Tuning a minibinder against a DUF2272 protein

A tryptophan, with a second tryptophan and two phenylalanines nearby, marks a largely helical patch on this DUF2272 domain-containing protein from Alphaproteobacteria. Our starting point is a 63-residue helical minibinder. Every structure and effect described here is computed by a prediction model, and none is measured.

The target: MTIFTEKLAQICLAEYARWDNGAGRETQGNINNLTGRTVQGGIRPAWSSAFVSFCIRKAGAGTKFKYSQAHCHYIDAAMKASAGTNAGYGYRAMKPAAYTPKVGDIICGGREYAKTYDYDQAKMIYQADSFYPSHGDIVIEVTTTHAITIGGNIIHNVDRKKLSLDGNGRLLPRKDGSKSYPWIAVLACEI

The starting binder: MKKKFKKKFEEIKDRLPRYLRIMAEMMIELLEEESSSESDELSEDEEEWISSVLRELQEYAEQ

The predicted pose of the binder on its target:
Amino acid sequence: MTIFTEKLAQICLAEYARWDNGAGRETQGNINNLTGRTVQGGIRPAWSSAFVSFCIRKAGAGTKFKYSQAHCHYIDAAMKASAGTNAGYGYRAMKPAAYTPKVGDIICGGREYAKTYDYDQAKMIYQADSFYPSHGDIVIEVTTTHAITIGGNIIHNVDRKKLSLDGNGRLLPRKDGSKSYPWIAVLACEI
Amino acid sequence: MKKKFKKKFEEIKDRLPRYLRIMAEMMIELLEEESSSESDELSEDEEEWISSVLRELQEYAEQ
């Protein structure tokens, strides 16, 4: 725990509380109407990445983070840093199976058509300078069995998640019913 | 630059639905940090990001 990661976790918790601990059902109804499956293409506050960027900026990351409305932009920046071409960046992209999340890290996965993307596929996409739909959540607590995260969510505004870890403290794949999907990366905080 | 963006968010926030107004208020709060010549400036990435947030919210305010 650094001063930065401690402050970041506190900021995330404060925002979770501001958004009624994810229990804002009246705003959920309005968000569903605005972003609803049938009108999704016409309503698009890309707010979940703005939420991550807000928290990190407020915690004091300064120029060490790629603030963006798109999660893939700050993931790409961390992958470049891991490859040695963005040396001042505050985050490094780590393969989920080879790294144990810590408080202040960002856990990232693909969405929509990118739901099956792993680290290597996301790396290929950024090298082709292409967009992919993704999502990142900030780690605020780690136990022997779970990483607890806070992130933006169109349905719940701000959402707290409990993500399973294996016996070595590495992320288990995401579940969607009987199907499993990989994570793309854990962005290791070096601030 | 911070004061300019802050003013723009303040001008539109009351025309936004509640969840977007909260986002505008978060941006205003972020832009109210204590002044110094360095803390009053925004990096290129920050400026691009904040400008993008503002543009998106302005679209909603004009609906």

That tryptophan is the target's Trp19, and its aromatic neighbours are Trp47, Phe51 and Phe54. The binder's second helix lies across them, while its third reaches the target's Tyr67 to Gln69 loop. Each step makes one or two swaps in the parent, the best design so far.

Does Y19L+E56I give the target a stronger partner than the parent? No, a weaker one is predicted. On the binder's second helix, Tyr19 touches target Leu34, whereas leucine settles against target Trp19 and Gly24. On the third, Ile56 keeps the glutamate's contact with target Pro45 but cannot hydrogen-bond to Gln69. Either swap could be responsible.

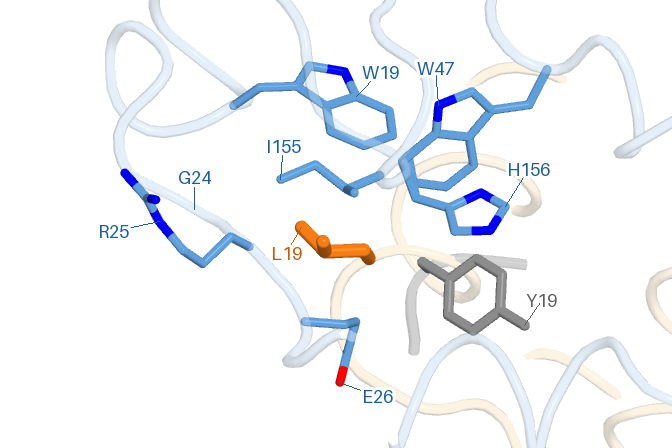
Y19L near target Trp19, Gly24 and Trp47, with the old side chain gray, the new one orange and target residues blue. Here and below, any dashes link polar atoms that lie close in one sampled model; some don't hold up in repeat predictions, and the text doesn't count them.

Would E29Q make a stronger or a weaker candidate? Neither; it is modelled as equivalent. The binder's Glu29 forms salt bridges with target Arg18 and Lys58 but sits near the like-charged Glu15. Glutamine keeps only a hydrogen bond to Lys58, so lost attraction and relieved repulsion may cancel.

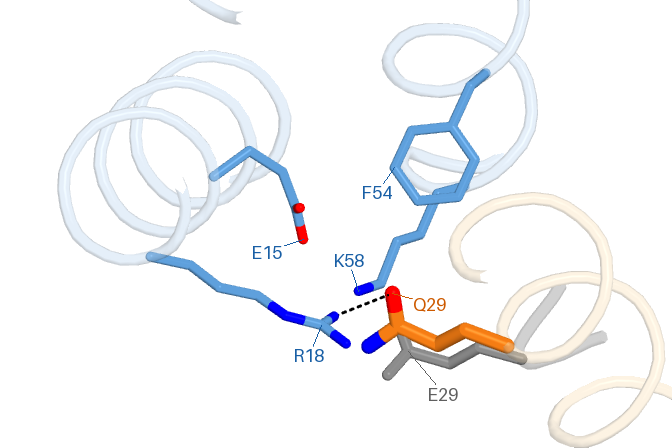
E29Q beside target Glu15, Arg18 and Lys58.

Does S52A+E56K weaken or strengthen the grip? The predicted grip is essentially unchanged. Binder position 52 only grazes target Gln69, as serine or alanine, and Lys56 gives up the glutamate's contacts with Pro45 and Gln69. Those contacts seem dispensable in this pose.

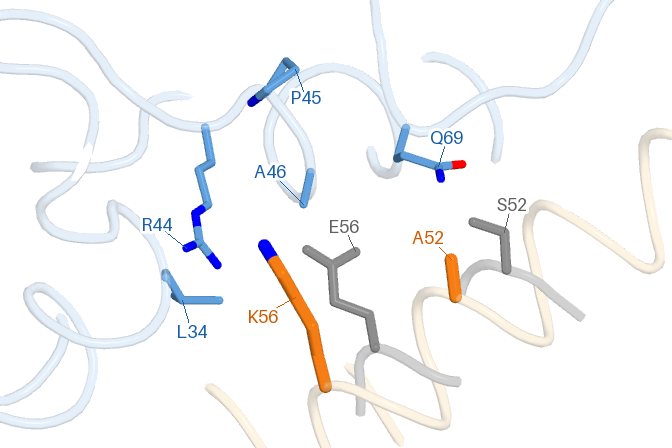
S52A+E56K near target Pro45 and Gln69.

Where does M23V+E56R stand relative to the parent? Level, by prediction. The binder's Val23 preserves the methionine's contact with target Trp47 and adds Trp19, while Arg56 leaves Pro45 and Gln69 for Trp47. A smaller greasy side chain appears acceptable among these rings.

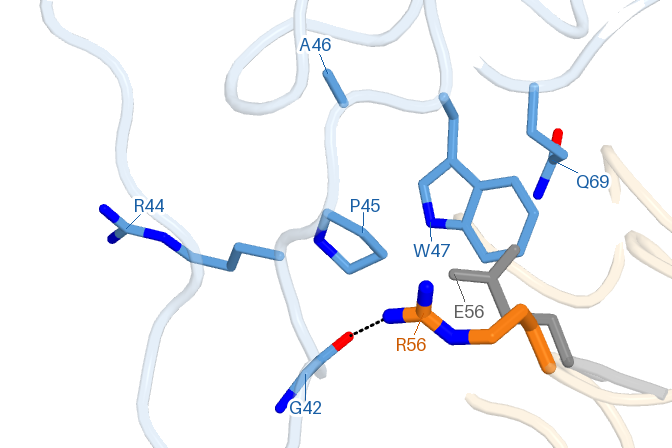
E56R near target Pro45, Trp47 and Gln69.

Is E46R+E59Q a stronger partner? No, it is expected to be weaker. The binder's Glu46, on the third helix, rests against target Tyr67 and pairs with Arg57, while its Glu59 has no lasting contact. An arginine facing Arg57 could be repelled, but the variant's pose is too uncertain to tell.

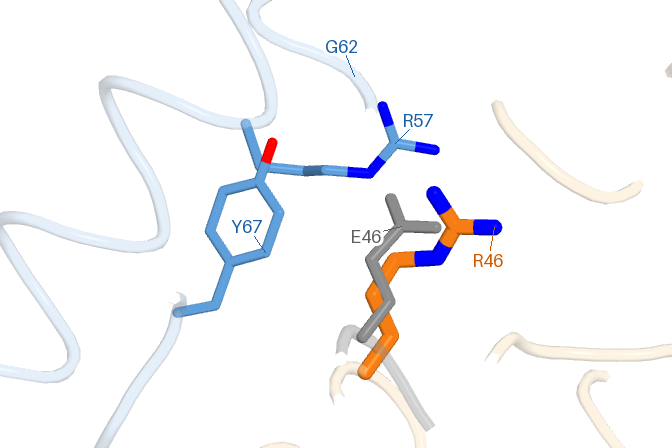
E46R with target Arg57 and Tyr67.

Is E46W+E56D a stronger or a weaker candidate? Stronger, the model suggests, and it becomes the parent. The binder's Trp46 trades the salt bridge for packing against target Arg57, an arrangement that can suit a ring and a flat cation. Its shorter Asp56 still bonds to Gln69. The pose shifts, bringing binder Arg18 into hydrogen bonds with the backbone of target Arg18 and Trp19, and binder Tyr19 onto Trp47. The swaps share the credit.

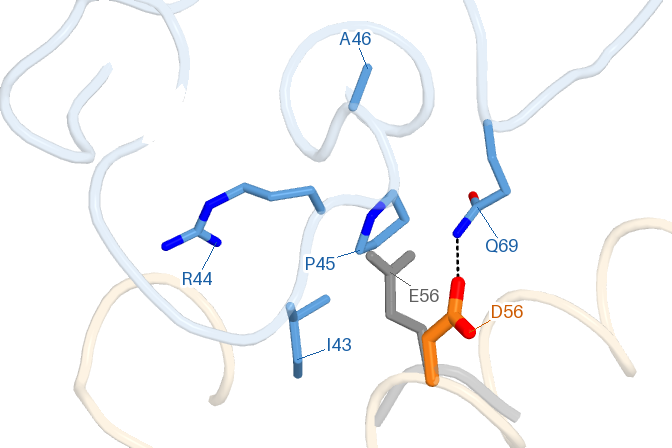
E56D near target Pro45 and Gln69.

Does M23N+S39H loosen or tighten the hold? It loosens it greatly in the prediction. The binder's Met23 now lies against target Trp19 and Ala50; asparagine touches Trp47 instead, the pose moves, and binder Arg18 loses its backbone bonds. Binder loop position 39 makes no stable contact either way, so suspicion falls on putting a polar amide into an oily patch.

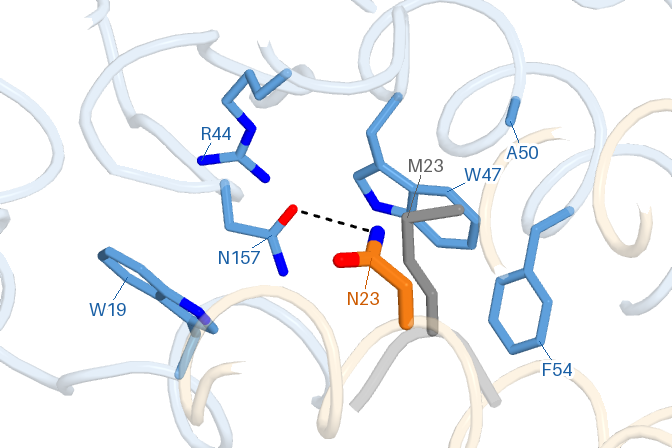
M23N among target Trp19, Trp47, Ala50 and Phe54.

Where does R18Q+E29A land? Far behind the parent, as computed. The binder's Gln18 retains neither the arginine's backbone bonds nor its contact with target Asn21, and Ala29 drops the salt bridge to target Arg18. The second helix shifts and loses packing around target Trp19, perhaps because these polar links hold it in place.

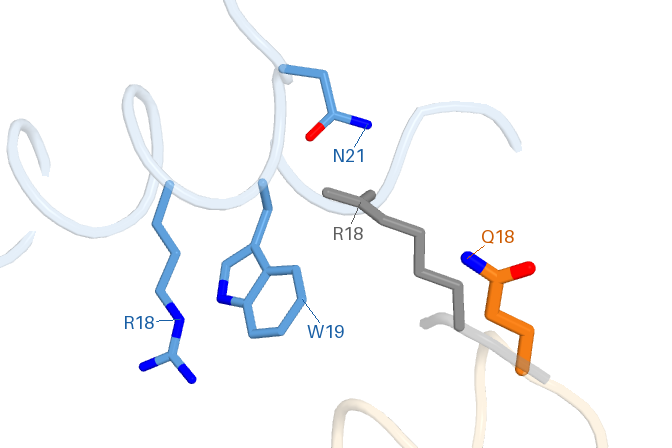
R18Q beside target Arg18, Trp19 and Asn21.

Does Y19L+S39T offer a stronger partner? No, a much weaker one is predicted. The binder's Tyr19 nestles among target Trp19, Trp47 and His156. Leucine loses Trp47 and picks up Gly24 and Ile31, while the shifted pose breaks binder Arg18's backbone bonds. Thr39, like the serine, stays uninvolved. Both Y19L variants fall behind, suggesting that this pocket prefers a ring.

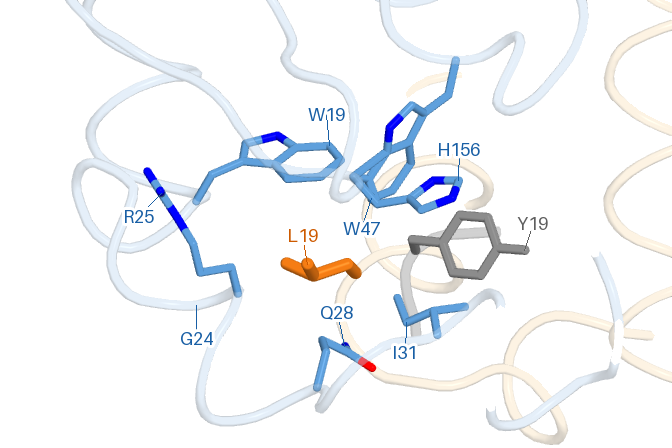
Y19L among target Trp19, Gly24, Ile31, Trp47 and His156.

Would E38G be stronger or weaker? Neither, according to the model. Glycine removes a salt bridge between the binder's loop and target Arg57. A charge pair on a flexible loop may simply be worth little.

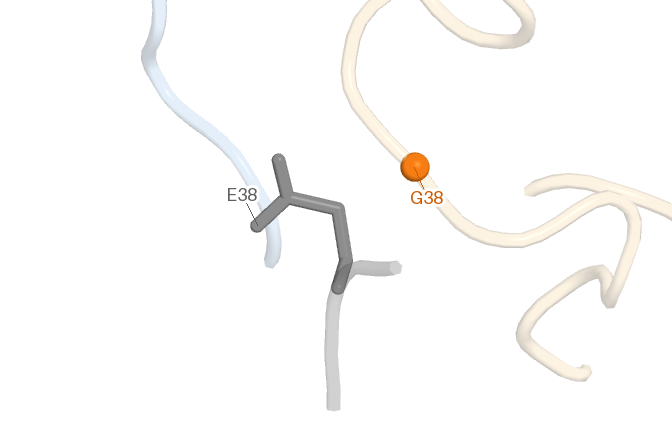
E38G, with the old binder laid onto the new pose and no target residue close enough to draw.

Does R18I+E33Q weaken or strengthen the grip? It is predicted to weaken it. The binder's Ile18 touches target Ala23, but its side chain cannot donate the arginine's hydrogen bonds. On the same helix, Gln33 exchanges a salt bridge with target Lys58 for a bond to its backbone. The pose moves, and either loss could contribute.

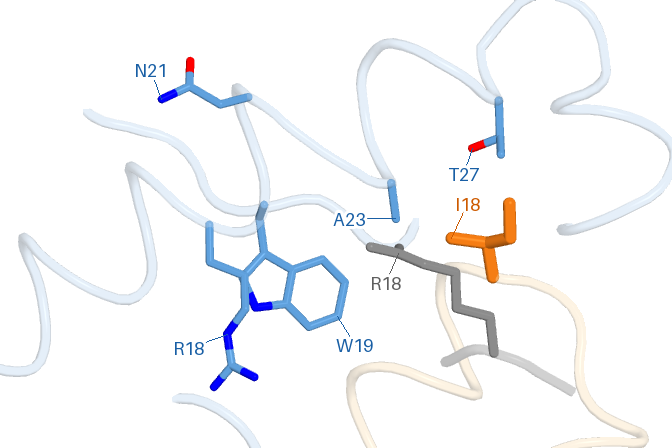
R18I near target Arg18, Trp19, Asn21 and Ala23.

How does R18W+D56H compare with the parent? It is modelled far behind. The binder's Trp18 only brushes target Trp19, and its Tyr19 slips off Trp47 as the pose changes. His56 keeps the bond to target Gln69, which points toward the missing arginine: bulk seems a poor substitute for a long hydrogen-bond donor.

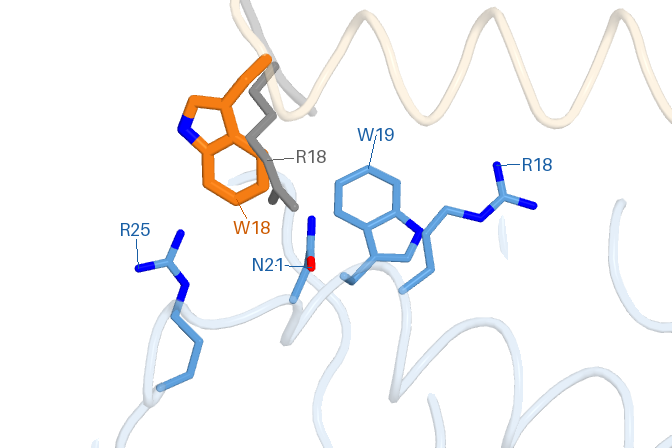
R18W beside target Arg18, Trp19 and Asn21.

Does W49F give the target a stronger partner? Yes, in the prediction, and it becomes the parent. On the binder's third helix, Phe49 keeps the tryptophan's packing against target Ala50, Ser53, Phe54, Tyr67 and Ser68 but lets go of Gln69. Binder Ser52 takes over hydrogen bonding to Gln69, so the smaller ring may let the helix seat better.

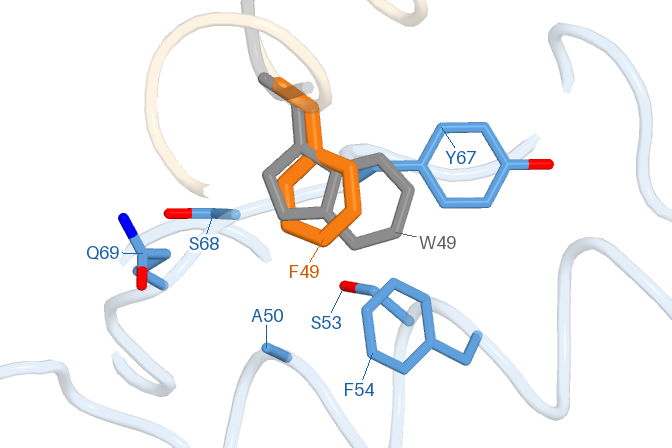
W49F among target Ala50, Ser53, Phe54, Tyr67, Ser68 and Gln69.

Would M26L+W46E be a stronger or a weaker candidate? Much weaker, the model suggests. The binder's Met26 spans target Glu15, Trp19, Phe51 and Phe54, whereas branched leucine reaches only Trp19 and Phe54. Glu46 restores the salt bridge with target Arg57, yet the pose shifts and binder Arg18's backbone bonds go. Losing the methionine's reach, the ring, or both could explain it.

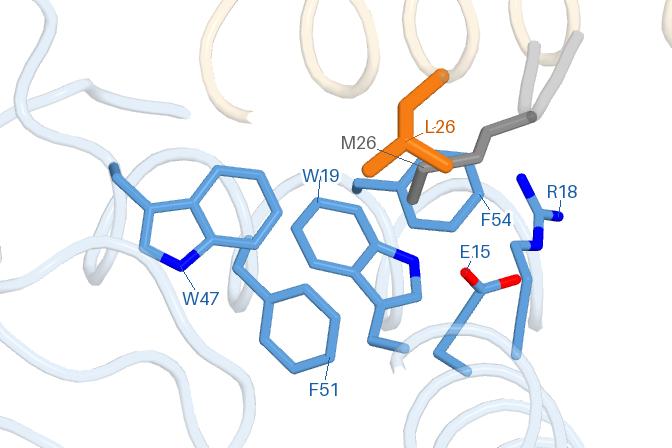
M26L among target Glu15, Trp19, Phe51 and Phe54.

Does D45N change the grip? The computed grip is about the same, so the parent stays. The binder's Asp45 has no persistent contact, while asparagine touches target Lys66 and Tyr67 and bonds to the latter's backbone. These added contacts don't explain the flat result.

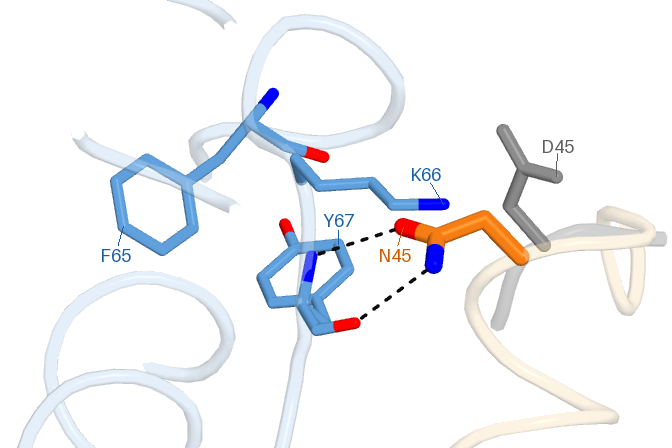
D45N beside target Lys66 and Tyr67.

The best design overall carries E46W+W49F+E56D. It has a confidently modelled interface and is predicted to bind far better than the start.

Its sequence: MKKKFKKKFEEIKDRLPRYLRIMAEMMIELLEEESSSESDELSEDWEEFISSVLRDLQEYAEQ

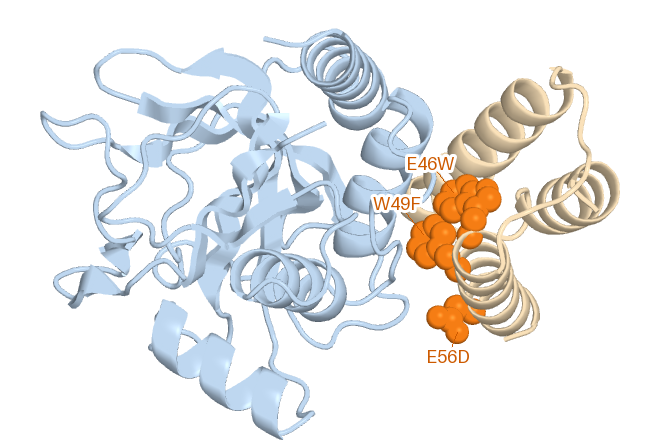
The final complex, with the target pale blue, the binder pale orange and side chains that differ from the start as orange spheres.

What does this target want? On the binder's second helix, the predictions favor Arg18 bonding to the backbone of target Arg18 and Trp19, a tyrosine at 19 between the target's tryptophans, a hydrophobic residue at 23, and methionine at 26 reaching toward Phe51 and Phe54. On the third helix, they favor tryptophan at 46 against target Arg57, phenylalanine at 49 beside Phe54 and Tyr67, and small polar residues at 52 and 56 facing Gln69. Binder positions 38 and 45 look forgiving, as does glutamine at 29 in the starting pose.

The predictions argue against replacing binder Arg18, and against leucine at 19 or 26, asparagine at 23 and arginine at 46. Those warnings all come from paired swaps, so Phe49 remains the one gain traced to a single change.